# A nanobody against a YciI family protein

Target, a YciI family protein from Phyllobacteriaceae: MPKWADYVKESRERGSLAAEYFIVRSRPSAPPEKLKEVLPRHLDYQLKLQDAHKLVFAGPLSDESLEEMLGEGMMVYRATSEKEARALADADPMHAEGARSYTMRRWLINEGHIPNALRPLLDR

Starting binder, a 124-residue nanobody: QVQLVESGGGLVQPGGSLRLSCAASGFTVSDTPMAWFRQAPGKEREGVSWLFSSDDFTTYVDSVKDRFTISRHNANNTVYLQMNMLKPEDTAIYYCAAADDSSPRRRTRPSYYWGQGTQVTVSS

Modelled complex:
Amino acid sequence: MPKWADYVKESRERGSLAAEYFIVRSRPSAPPEKLKEVLPRHLDYQLKLQDAHKLVFAGPLSDESLEEMLGEGMMVYRATSEKEARALADADPMHAEGARSYTMRRWLINEGHIPNALRPLLDR
Amino acid sequence: QVQLVESGGGLVQPGGSLRLSCAASGFTVSDTPMAWFRQAPGKEREGVSWLFSSDDFTTYVDSVKDRFTISRHNANNTVYLQMNMLKPEDTAIYYCAAADDSSPRRRTRPSYYWGQGTQVTVSS
């Protein structure tokens, strides 16, 4: 199996977009009252990241049956390193205050339509 | 070996100012997201300010916004927290924090390297 860095290089050599992002999948790890308490600080944080071109997308995920929302959300970060991506996730009030836990992985976008509204996130 | 040494704490009147310093060794502050945390008597440690590495993006908890400024001086490998318009509720031990390189598969709490802390007391 190739190393991630080698796969990215191959994608660029064949002319793919090869845009690199980090996916964070976040789940509740505290009672709903804690999540409600933290939510306003979390939303403010998301806006700050969005304005700084660090948050590409955020929103809830369904479960695998496609019929239920069980509390999982997903964020897509633009960051120059794993250390920075981890720091962005760790500073989210939901994670910092123990309301949610998360996993992280890299995402390489090779194909797709990139609307003009997303252009600043790609150019930075 | 990562080491963080805080200084600049002390006793100050309400409305006064202090500048905290965090001298770092074992890594380069320009390459590492940095933060300040504080712990008031009887309370949990809380994040105060964050400085991210890629573009010096900063964010603050609302209670210190427009009063505190985090900055770095790369030549001295030092991070600062300028604290203005201090209030009695700012009384705490202040800790410098550096992003941790560890990457557990599911992160249930933020992970940082910590300094020993410096006491700030705001009292008339």

The site lay on the target's helical stretches D44–A52 and E82–A96, nearby loop residues K54 and T80, and strands carrying R27 and R100–M104. Nanobody residues are numbered sequentially, not by an antibody scheme. All structures and binding outcomes here were computed, and none was measured.

Each mutant was built on the baseline, the best design up to that point. Substitutions always refer to the binder.

## CDR3 along the helix and strand

The first mutant combined R107G and T108V. R107 had formed a salt bridge with target D90 and both packed and paired backbones with target Y102, while T108 rested on target S101. The mutant was predicted to reduce affinity sharply, and no reliable pose emerged. Glycine cannot make the salt bridge and may have loosened the backbone pairing, though valine could have contributed.

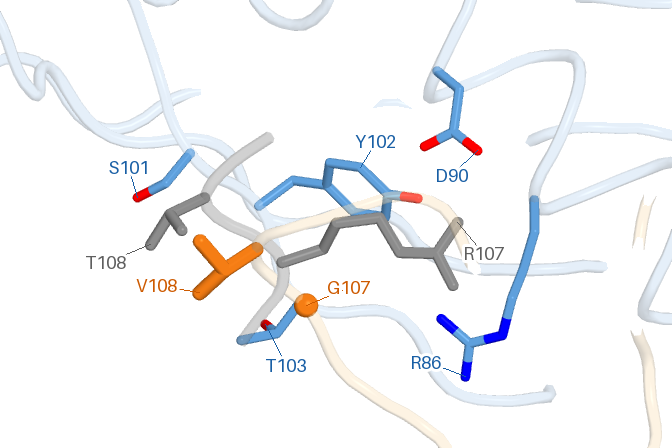
R107G and T108V near target D90, S101 and Y102, with old side chains gray, new ones orange and target residues blue. These views use one predicted model apiece and draw its polar contacts as dashes; the text goes by what most predictions agree on, which may be fewer bonds.

Next came D101E and R105K. D101 had made a salt bridge with target K83, and R105 only grazed target Y102 and T103. With both in place, modelled binding was weaker than for the baseline. The pose was uncertain, but since both charges were conserved, side-chain length or shape may have mattered.

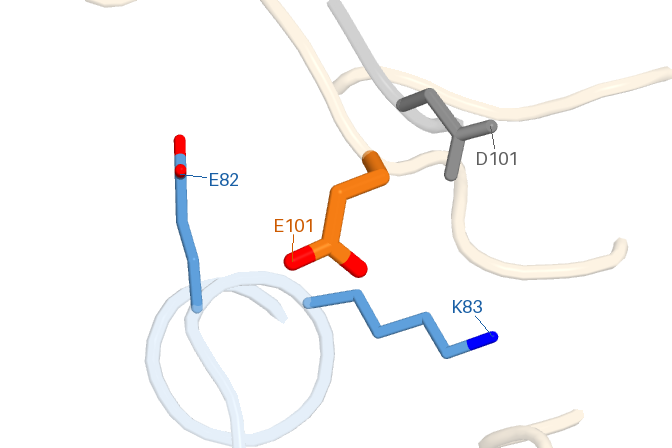
D101E beside target E82 and K83.

S103I and P110K changed a serine hydrogen-bonded to target R86 and a proline lying against target D90, H95 and A96. Carrying them, the binder was expected to attach far less firmly. It had no dependable placement. Isoleucine lacks the hydroxyl, and lysine may have been too long for the proline's niche.

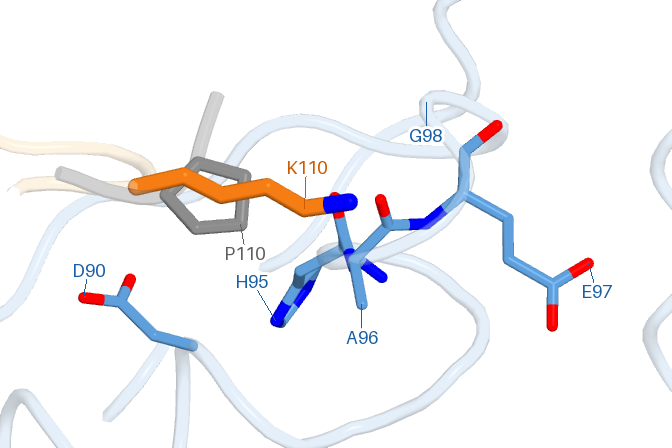
P110K overlaid on the baseline pose, near target D90, H95 and A96.

P104D and P110T replaced two prolines, the first just brushing target R86, the second packed on target D90, H95 and A96. Their predicted effect was to reduce binding. Without a trustworthy pose the cause stayed open, though removing both rings might have made CDR3 too mobile.

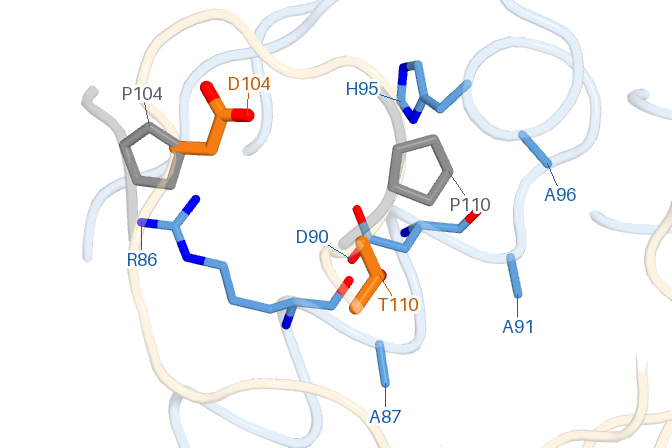
P104D and P110T overlaid on the baseline pose, near target R86, D90 and H95.

## The CDR2 patch and CDR3

F57L was paired with P104Q. F57 had lain across target K48, L49, A52 and K54, whereas P104 hardly reached target R86. The computed result was a large loss against the baseline, with no convincing pose. Leucine is hydrophobic but may cover this patch less well than a flat ring; the glutamine's share could not be separated.

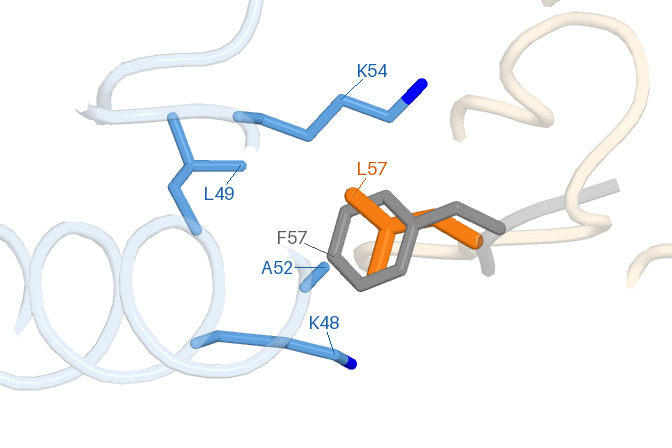
F57L facing target K48, L49, A52 and K54.

A99L and P110G altered an alanine touching target K83 and the proline against target D90, H95 and A96. The pair was predicted to roughly preserve affinity. In a shifted pose, L99 reached target K83 and A87, and the G110 backbone hydrogen-bonded to target D90. Binder W50 gained contact with target D90, and F52 and S53 with target E84, while S54 lost target K54, T80 and E84. These changes seemingly cancelled, and the baseline was kept.

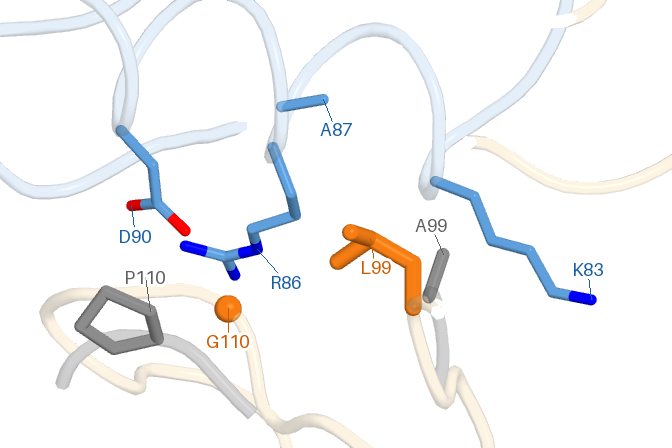
A99L and P110G near target K83, A87 and D90, with the old binder laid onto the new pose.

R105K and R107K exchanged the arginine skirting target Y102 and T103 and the one bridging to target D90. With these lysines, predicted binding was weaker than the baseline's. No pose was well supported. Positive charge alone apparently did not suffice, perhaps because arginine's flat guanidinium group packs and hydrogen-bonds in ways lysine cannot.

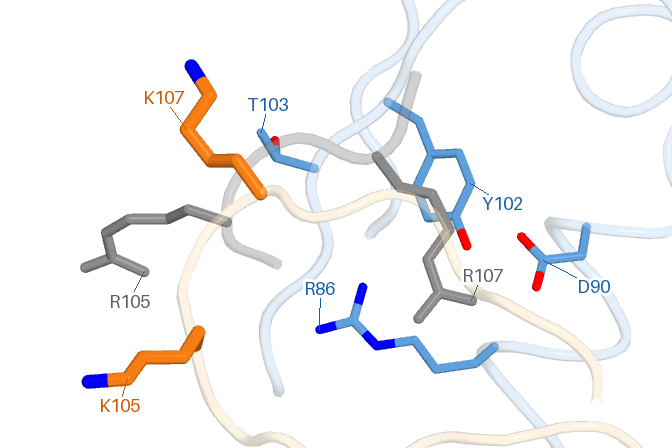
R105K and R107K overlaid on the baseline pose, near target D90, Y102 and T103.

F57E and R105W replaced the ring over target K48, L49, A52 and K54 and the arginine at the edge of target Y102 and T103. This binder was expected to attach much less firmly, and it could not be placed with confidence. Despite the nearby lysines, glutamate probably suited the nonpolar L49 and A52 poorly, and tryptophan may have crowded the interface.

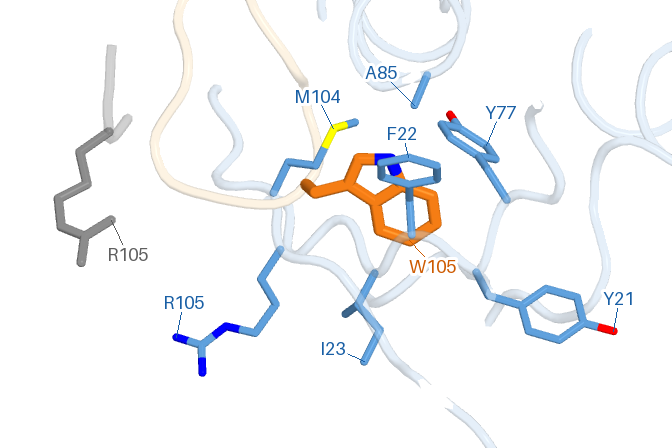
R105W overlaid on the baseline pose, near target F22, I23 and M104.

D55E came with P104G. D55 had formed a salt bridge with target K54 while sitting near the like-charged target E84, and P104 had little contact with target R86. Their modelled effect was to improve binding, so both entered the baseline. E55 bridged to target K54 and R78, and G104 still only skimmed R86. Binder F52 gained target A91, while F57 lost target K48. Either glutamate's longer reach or glycine's backbone freedom could have been responsible.

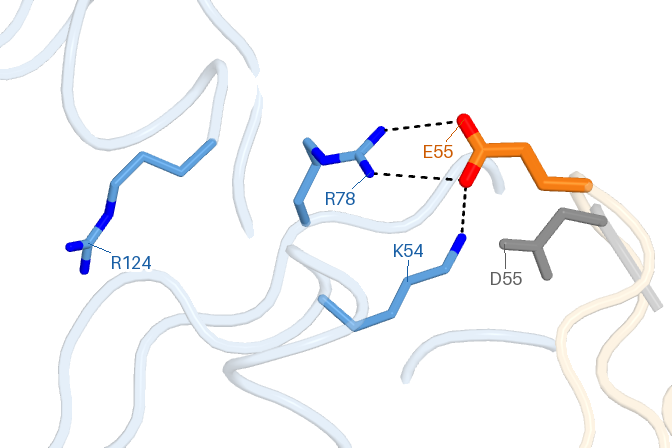
D55E with target K54, R78 and R124.

R107E and Y112R changed the arginine engaging target D90 and Y102 and a tyrosine marginally touching target D90 and A91. The prediction was a heavy loss relative to the new baseline, with no credible pose. Glutamate would face D90 with the same charge, a plausible cause, although Y112R was never tested alone.

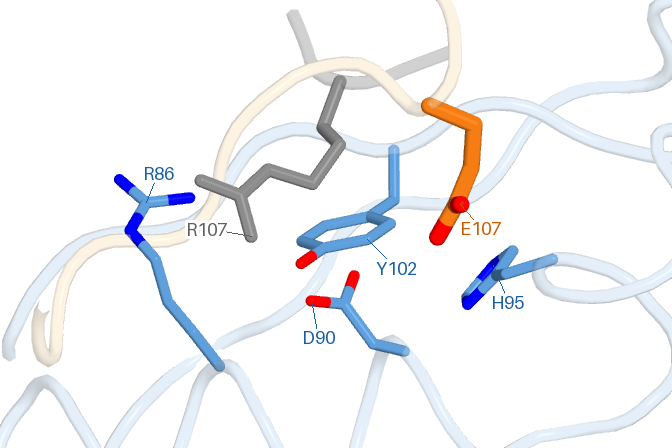
R107E overlaid on the baseline pose, near target R86, D90 and Y102.

F57D and A99P replaced the ring now resting on target L49, A52 and K54 and the alanine beside target K83. Together they were predicted to reduce affinity greatly. The pose was unresolved. A short acid would leave the nonpolar patch uncovered, and proline may have distorted the base of CDR3.

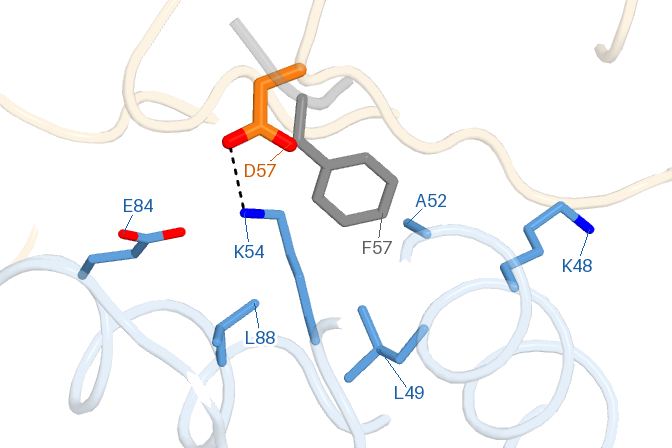
F57D facing target L49, A52 and K54.

E55D and F57W reverted the glutamate bridging target K54 and R78 and enlarged the ring on target L49, A52 and K54. With both in place, computed binding was stronger, and this mutant became the baseline. D55 kept only the K54 bridge and again lay near target E84, while W57 added target K48 to the patch. Binder F52 lost target A91, and S54 its hydrogen bond to target K54. The broader indole was the likelier source of the gain, though it was not isolated.

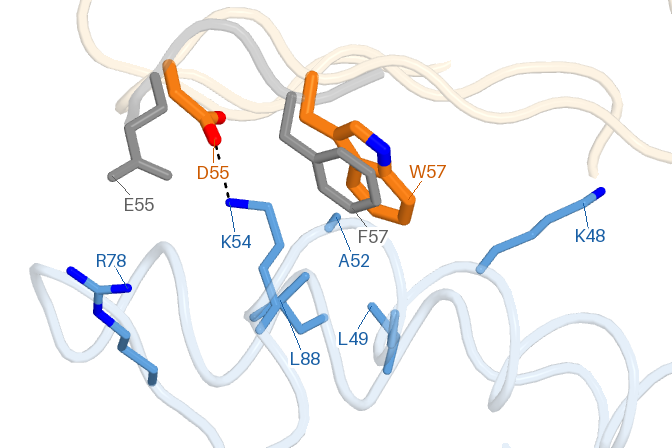
F57W and E55D near target K48, L49, A52, K54 and R78.

F52E was combined with R107E. F52 had packed against target E84, A87 and L88, and R107 against target Y102 while bridging to target D90. The binder was expected to hold on far less firmly, and no reliable pose was found. Each new carboxylate would approach a target acid, and E52 would also bring charge onto a hydrophobic surface.

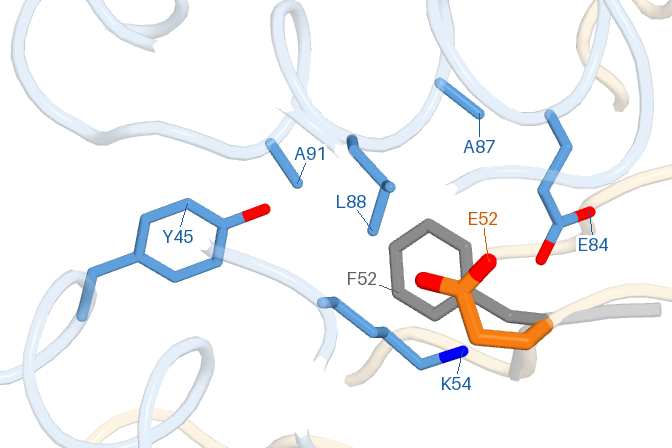
F52E overlaid on the baseline pose, near target E84, A87 and L88.

## CDR1 and the rim of the interface

P33G and P110D removed the CDR1 proline seated on target K83, E84 and A87 and the CDR3 proline on target D90, H95 and A96. Their predicted effect was to cut binding severely. The placement was uncertain. Glycine presumably gave up packing, and aspartate may have been repelled by D90.

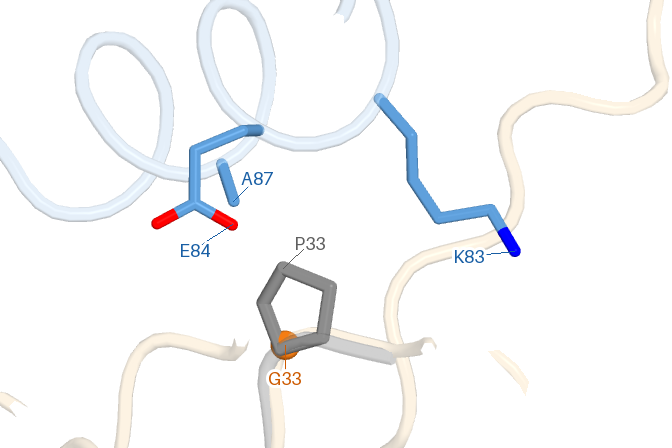
P33G overlaid on the baseline pose, near target K83, E84 and A87.

S53D and T108R replaced a serine hydrogen-bonded to target E84 and a threonine touching target S101. The modelled result was a gain over the baseline, and both were carried forward. Yet the old contacts disappeared, leaving D53 near target E84 and R108 near target R27, both like-charge pairings. The contacts did not explain the gain.

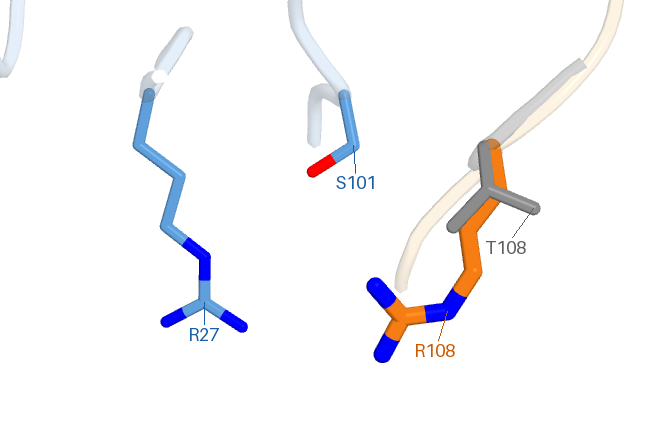
T108R near target R27 and S101.

G104S and R108K changed the glycine that scarcely met target R86 and the arginine near target R27. The mutant was predicted to lower affinity substantially. Neither new residue held a steady target contact, although binder W57 gained target L88. So little contact was lost that an indirect effect on CDR3 shape was only a guess.

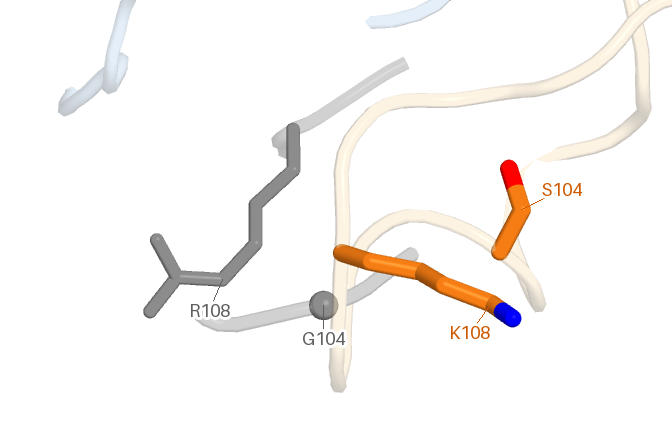
G104S and R108K, with the old binder laid onto the new pose and no target residue close enough to draw.

## What this target wants

The best design carried S53D, F57W, P104G and T108R. It was predicted to bind far better than the start, with moderate confidence in its modelled interface.

Final sequence: QVQLVESGGGLVQPGGSLRLSCAASGFTVSDTPMAWFRQAPGKEREGVSWLFDSDDWTTYVDSVKDRFTISRHNANNTVYLQMNMLKPEDTAIYYCAAADDSSGRRRRRPSYYWGQGTQVTVSS

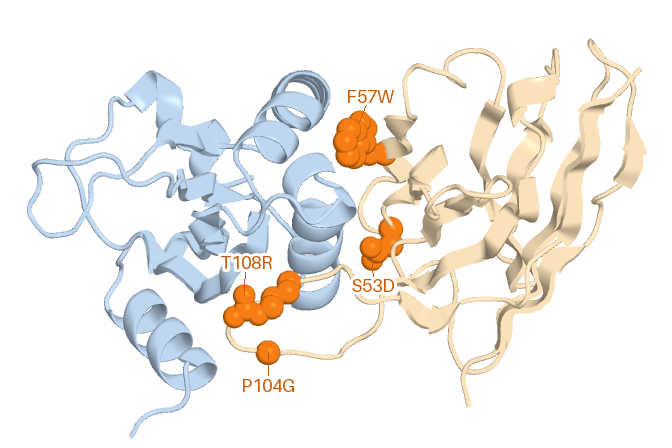
The final complex, with the target pale blue, the binder pale orange and side chains that differ from the start as orange spheres.

The predictions favored a large aromatic at binder position 57, over target K48, L49, A52 and K54, and arginine at 107, engaging target D90 and Y102. Binder P33, W50 and F52 supplied nonpolar cover for the helix around target A87, and R106 lay along target S101–T103. Acids at binder 55 and 101 paired with target K54 and K83, with either acid workable at 55 and aspartate retained at 101. Proline suited 110, although glycine was tolerated alongside A99L. The favored G104, D53 and R108 had no clear contact explanation.

The predictions disfavored acids on the nonpolar patches or facing target D90, a smaller side chain at 57, and lysine in place of the CDR3 arginines tested. Because every mutant carried paired substitutions, these single-position preferences remain inferences.